User: The target is an extradiol dioxygenase from Streptomyces, possibly just one domain of it, and the binder is a nanobody.

Target sequence: MLVLDCAEPEPVAEFYAKLIGAELPDQRGMELIEITGRHGTRMAFRRDHGAAPPAWPRPDDSQQAHLHLVVPKDRMDDVERQVIDYGGRPMESQRSESGEQLRLFSDPAGHPFALRSV

Starting nanobody: DVQLVESGGGLVNPGGSLRLSCAASGRTISDYITGWFRQAPGKEREFVVAIVGIIELLDAVSLEGRFTISRDNAKNTVYLQINSLRPEDTAVYYCASVGPELHVYRVSDDYFDYWGQGTLVTVSS

Predicted starting complex, target first:
Amino acid sequence: MLVLDCAEPEPVAEFYAKLIGAELPDQRGMELIEITGRHGTRMAFRRDHGAAPPAWPRPDDSQQAHLHLVVPKDRMDDVERQVIDYGGRPMESQRSESGEQLRLFSDPAGHPFALRSV
Amino acid sequence: DVQLVESGGGLVNPGGSLRLSCAASGRTISDYITGWFRQAPGKEREFVVAIVGIIELLDAVSLEGRFTISRDNAKNTVYLQINSLRPEDTAVYYCASVGPELHVYRVSDDYFDYWGQGTLVTVSS
């Protein structure tokens, strides 16, 4: 299961639950919030008072992982609108020119992620 | 016991493509998070990508959409498609898996429990 470490996991869990079609269980105040998307994708949000979203991109040469949500090509515009409606923000400096198959965002807590078309 | 066996490495020209395979045995790949690391000559092993259902976890700075992970549950196999190969992609590519959890913003080889032996990709000049 994919885990995001968050100072405030509740709003982050709500954002991703809406995006992947998961029900958000009543786990407020818990150390771990788990969601399962309609297609079986599992995510968890662990409370970590010291966690902060990473700067993106990092100014040094260190490696930095981020999420790619895989989206059908004909759904990219609709899913981008959903991302924005749910409180995500586009990251202008990261736009791909190679066919617009990768679109970068931050979630409401500032975590970088992308929509990738297939 | 879990075994991961990589294949598909080789010598390729710049701009070419390769598809790496990671065949798993001893368990079902859908029960674990499987991904790829690579180690270039003289460098530390670095994370490339992992697959978690319809979600991928990638290091975007080095990848820029050239790397695609997929899986075939019927064959118990994970694939890495590498397109537009560059000389800096020359490395040993390792398949690795972890369960039950992978932390998105703290990915390192220390968190992966199972490793293949690696497959060499060489991009010629």

What does the binding site look like?

Model: It is made mostly of beta strands. The nanobody's CDR2 pairs backbone to backbone with the target strand from H66 to V70, while CDR3 pairs with the target's N-terminal strand at M1 and V3. Nonpolar target residues such as L2, L4, M43 and L67 share the site with the charged D5, R46 and R116. Numbering is sequential along each chain and follows no antibody scheme. None of these binders has been made or assayed, so every structure and binding effect is a prediction.

User: The first round changes R106→L in CDR3. What happens?

Model: The nanobody becomes less likely to bind, by the model. R106 forms a salt bridge with target D5, whereas the leucine has no reliably predicted position. Losing the charge pair is a plausible cause, though the leucine's own contacts are uncertain. The starting design remains the parent sequence, meaning the best so far, on which the next change is made.

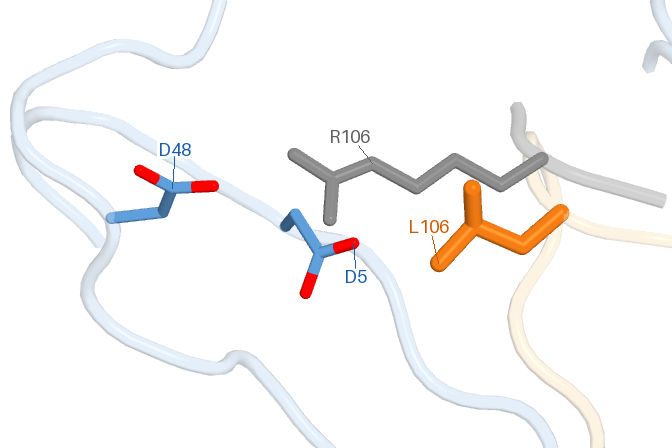
R106→L is shown near target D5 and D48, with the old side chain gray, the new one orange and target residues blue. Only one of the repeated predictions is pictured each time, with dashes for its possible hydrogen bonds; some don't hold up in repeat predictions, and the text doesn't count them.

User: What about I33→W in CDR1?

Model: The predicted chance of binding stays about the same. I33 rests against target M1, and tryptophan reaches both M1 and L2. Meanwhile, binder V52 loses target L2, binder I54 loses a hydrogen bond to target T41, and binder D59 loses target Q63. These losses may offset the gain, and the change is not kept.

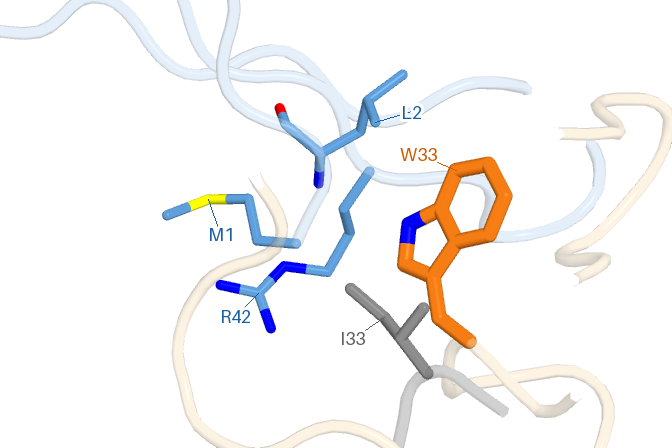
I33→W is shown with target M1, L2 and R42.

User: How does V104→I in CDR3 fare?

Model: By the model, it is about as likely to bind as the parent sequence, which keeps valine. Isoleucine preserves the backbone hydrogen bond with target V3 and still touches target L4 and L67. However, both it and binder L102 lose target L2, and binder Y105 loses target P112. The extra carbon seems to be tolerated without adding anything useful.

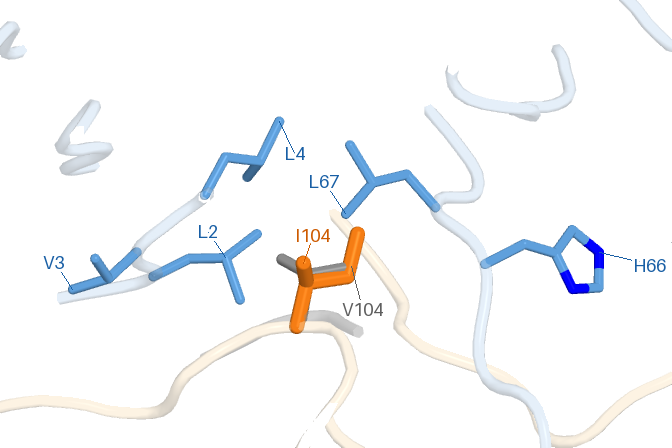
V104→I appears among target L2, V3, L4, H66 and L67.

User: And E101→Q, also in CDR3?

Model: It makes little difference to the modelled likelihood of binding, so E101 stays. Glutamate touches target V3 and forms a salt bridge with target R46. Neutral glutamine gives up that bridge but lies against target M1 as well as V3. Binder H103 also loses its hydrogen bond to target R46, which suggests that these links to the arginine are dispensable.

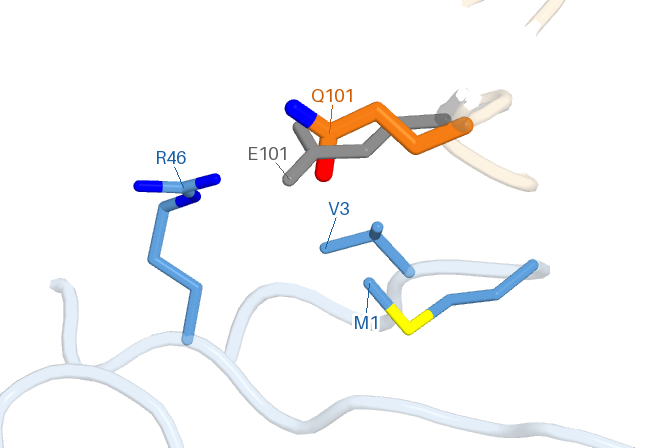
E101→Q is drawn beside target M1, V3 and R46.

User: What does L58→V do in CDR2?

Model: This design is more likely to bind, by the model, and becomes the parent sequence. The contacts do not explain why. Both residues hydrogen-bond through their backbone to target H66 and lean on target H68, and some contacts elsewhere disappear, including that of binder L57 with target L67. Valine is compact and favors strand conformations, so it may sit more comfortably in this paired segment.

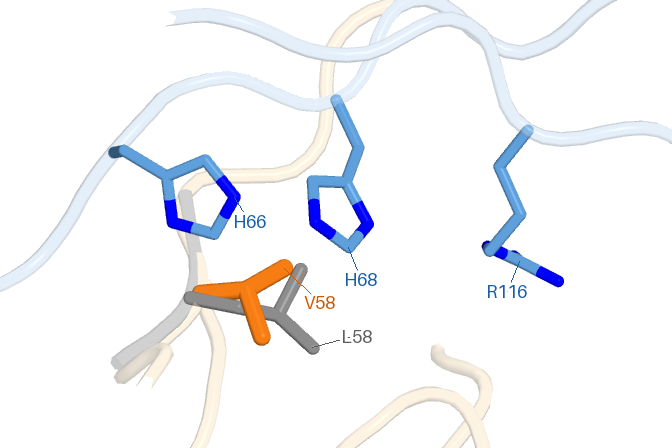
L58→V is shown with target H66, H68 and R116.

User: What if the same position then changes V58→I?

Model: Binding becomes less likely in the prediction, so V58 is retained. Isoleucine makes the same contacts with target H66 and H68, and binder D59 even gains a hydrogen bond to the backbone of target Q64. Since isoleucine also branches at its beta carbon, branching alone cannot account for valine's advantage. Smaller size is an inference that fits all three residues.

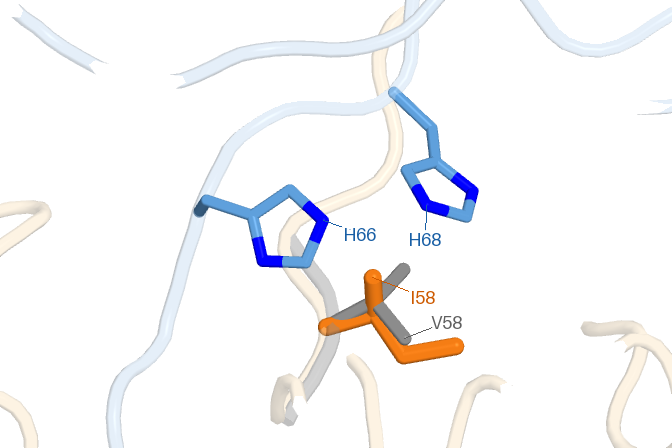
V58→I appears next to target H66 and H68.

User: How about its CDR2 neighbor, D59→Q?

Model: The model finds it neither more nor less likely to bind, and it is not adopted. Aspartate only grazes target Q63, Q64 and A65. The longer glutamine reaches target S62 and hydrogen-bonds to its backbone, but binder V58 loses a hydrogen bond to target H66 and binder A60 loses contact with that histidine. It looks like an even trade.

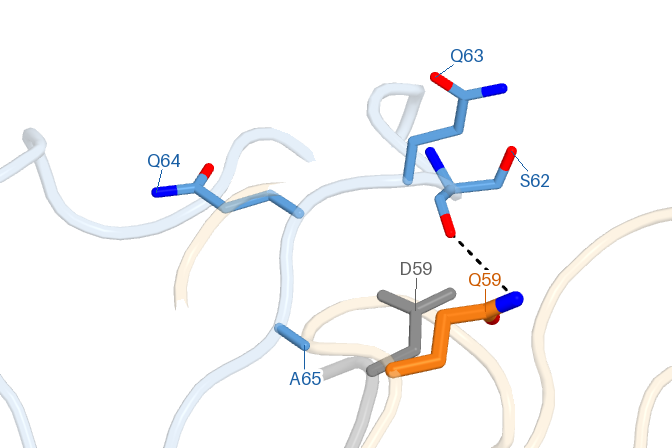
D59→Q is drawn with target S62, Q63, Q64 and A65.

User: What comes of Y105→F in CDR3?

Model: The computed prospect of binding is essentially unchanged, and tyrosine stays. Its ring lies against target L4, P54 and H111, while phenylalanine keeps the latter two and exchanges L4 for target P112. The two side chains differ only by a hydroxyl, which apparently contributes little here.

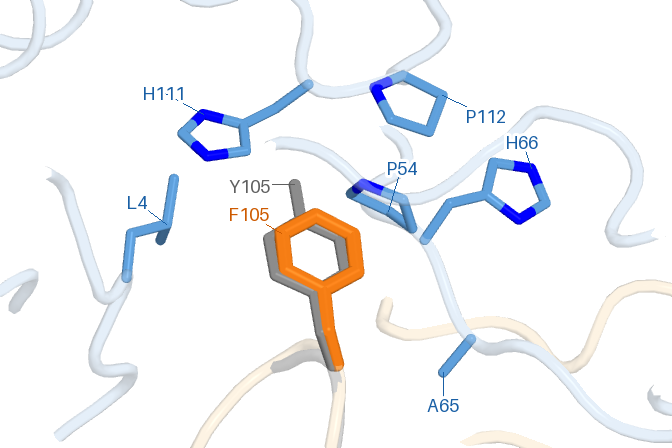
Y105→F is shown among target L4, P54, H111 and P112.

User: Back in CDR2, what does D59→N give?

Model: It gives a design about as likely to bind as the parent sequence, by the model. Asparagine just brushes target S62, Q64 and A65, so it is as loosely engaged as aspartate. With both amides making little difference, the negative charge at this position seems unimportant. D59 remains.

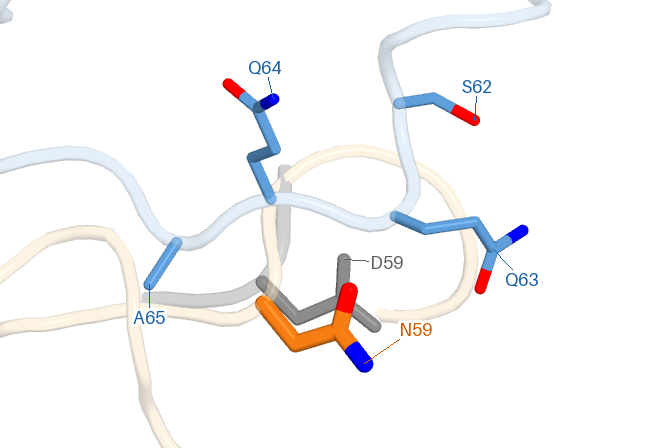
D59→N appears beside target S62, Q63, Q64 and A65.

User: What is the effect of L102→Y in CDR3?

Model: The predicted likelihood of binding holds steady, so leucine is kept. Tyrosine retains the backbone hydrogen bonds with target M1 and V3 but lacks leucine's contact with target L2. Nearby packing shifts in both directions: binder L57 gains target L2 and L67, while binder I33, V52 and I54 lose target M1, L2 and T41, respectively. The preserved backbone pairing may be why the larger ring is tolerated.

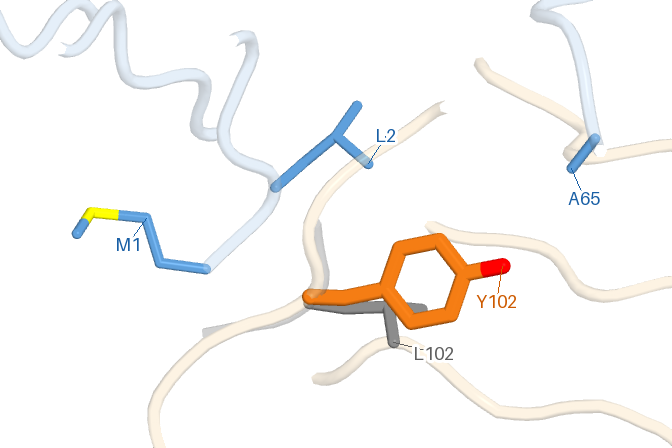
L102→Y is drawn with target M1, L2 and A65.

User: And V104→T in the same loop?

Model: That leaves the nanobody less likely to bind, by the model, and valine stays. Valine nestles against target L2, L4 and L67. Threonine loses L67, although it adds a backbone hydrogen bond with target A65 to the one with target V3. It has nearly the same shape, with a hydroxyl replacing a methyl, so the likely cost is placing a polar group among leucines. That reading also fits the tolerance for nonpolar isoleucine.

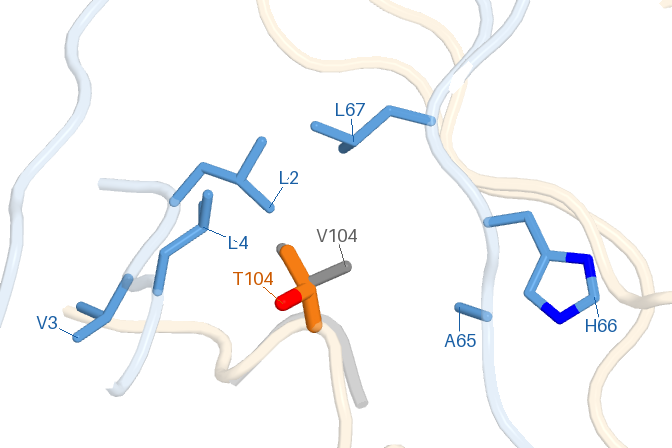
V104→T is shown with target L2, V3, L4, A65 and L67.

User: How does I55→L in CDR2 turn out?

Model: The model makes this design more likely to bind, and L55 joins V58 in the parent sequence. Leucine keeps isoleucine's contacts with target T41, M43 and L69 but gives up target L2 and L67. Next door, binder I54 gains target R38 and L69, and binder Y105 gains target H66. Moving the side chain's branch point may let its neighbors settle better, though other contacts are lost, including that of binder L102 with target L2.

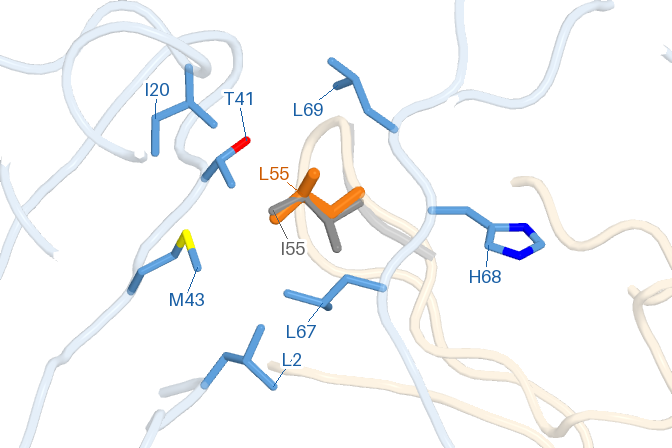
I55→L appears among target L2, T41, M43, L67 and L69.

User: What happens with L102→V in CDR3?

Model: Binding is predicted to become more likely, so V102 is carried forward. In this parent sequence, leucine pairs through its backbone with target M1 and V3 without packing against target L2. Valine keeps the pairing and makes that contact, while binder L57 and Y105 lose target H66. A short, strand-favoring side chain may fit beside target L2 better than leucine or tyrosine does.

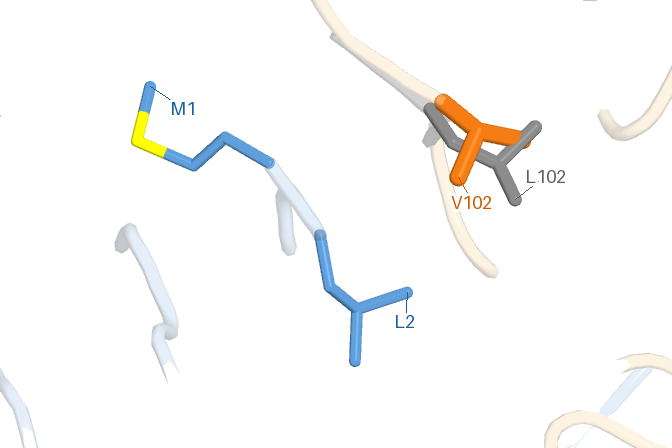
L102→V is drawn beside target M1 and L2.

User: What about I33→V in CDR1?

Model: By the model, the odds of binding hardly move, and I33 stays. Isoleucine now touches target M1 and L2, whereas the shorter valine reaches only L2. Since tryptophan also makes little difference, this position seems to accept nonpolar side chains of quite different sizes.

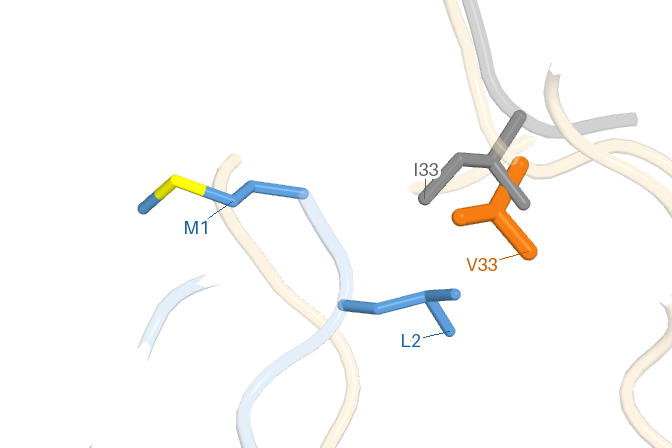
I33→V is shown with target M1 and L2.

User: How does V52→T in CDR2 compare?

Model: It comes out roughly level in predicted likelihood of binding and is not kept. Valine rests on target L2, while threonine only skims target L2 and T41. The same swap is unfavorable at binder position 104, perhaps because that valine lies among several leucines and this one is less enclosed.

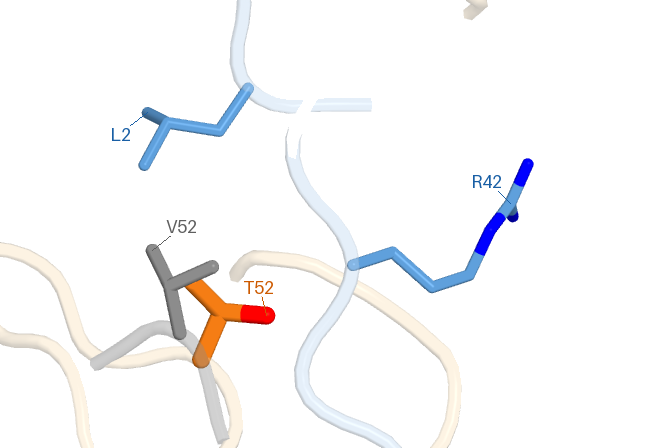
V52→T appears near target L2 and R42.

User: What does E56→K do in CDR2?

Model: The nanobody is far less likely to bind, by the model, so E56 stays. Lysine preserves the backbone hydrogen bond with target H68 and the contact with target V70. However, glutamate's salt bridge with target R116 gives way to two positive charges close together. Turning attraction into repulsion is the probable cause, and new contacts by binder L57 and Y105 do not make up for it.

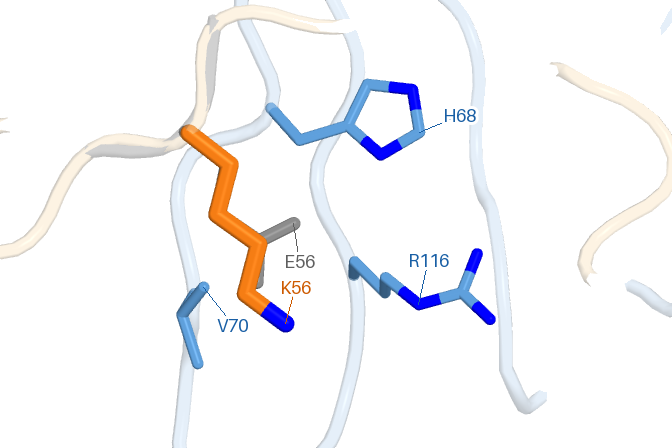
E56→K is drawn with target H68, V70 and R116.

User: Which design is best overall?

Model: It is the one combining I55→L, L58→V and L102→V. By the model, it is far more likely to bind than the starting nanobody, and its interface is predicted with confidence.

Final sequence: DVQLVESGGGLVNPGGSLRLSCAASGRTISDYITGWFRQAPGKEREFVVAIVGILELVDAVSLEGRFTISRDNAKNTVYLQINSLRPEDTAVYYCASVGPEVHVYRVSDDYFDYWGQGTLVTVSS

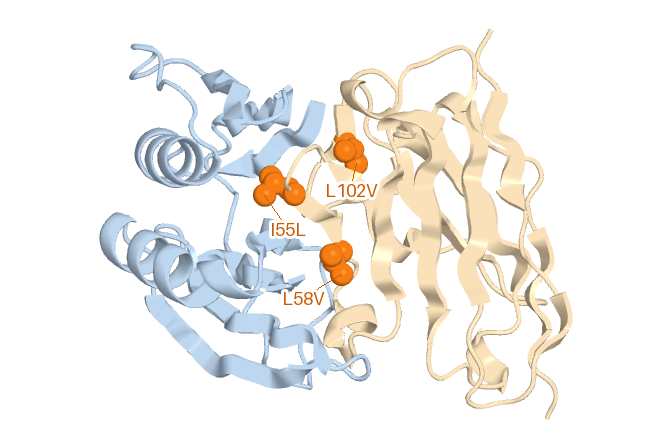
The whole final complex is shown with the target pale blue, the binder pale orange and the side chains that differ from the start as orange spheres.

User: So what does this target want from a binder?

Model: The predictions favor two stretches of backbone pairing, with binder residues 54 to 58 along target H66 to V70, and binder residues 100 to 104 along the target's N-terminus. Within them, they favor nonpolar side chains of the right shape: leucine at 55, compact valine at 58 and 102, and valine or isoleucine at 104. Binder I54 and H103 also sit in the interface, but no round probes them.

For charge, the predictions favor glutamate at binder position 56, facing target R116, and arginine at 106, which pairs with target D5 in the starting design. Binder positions 33, 52, 59, 101 and 105 tolerate the changes tried. The binder changes to avoid, by the model, are a larger side chain at 58, a polar one at 104, leucine at 106 and, above all, a positive charge at 56.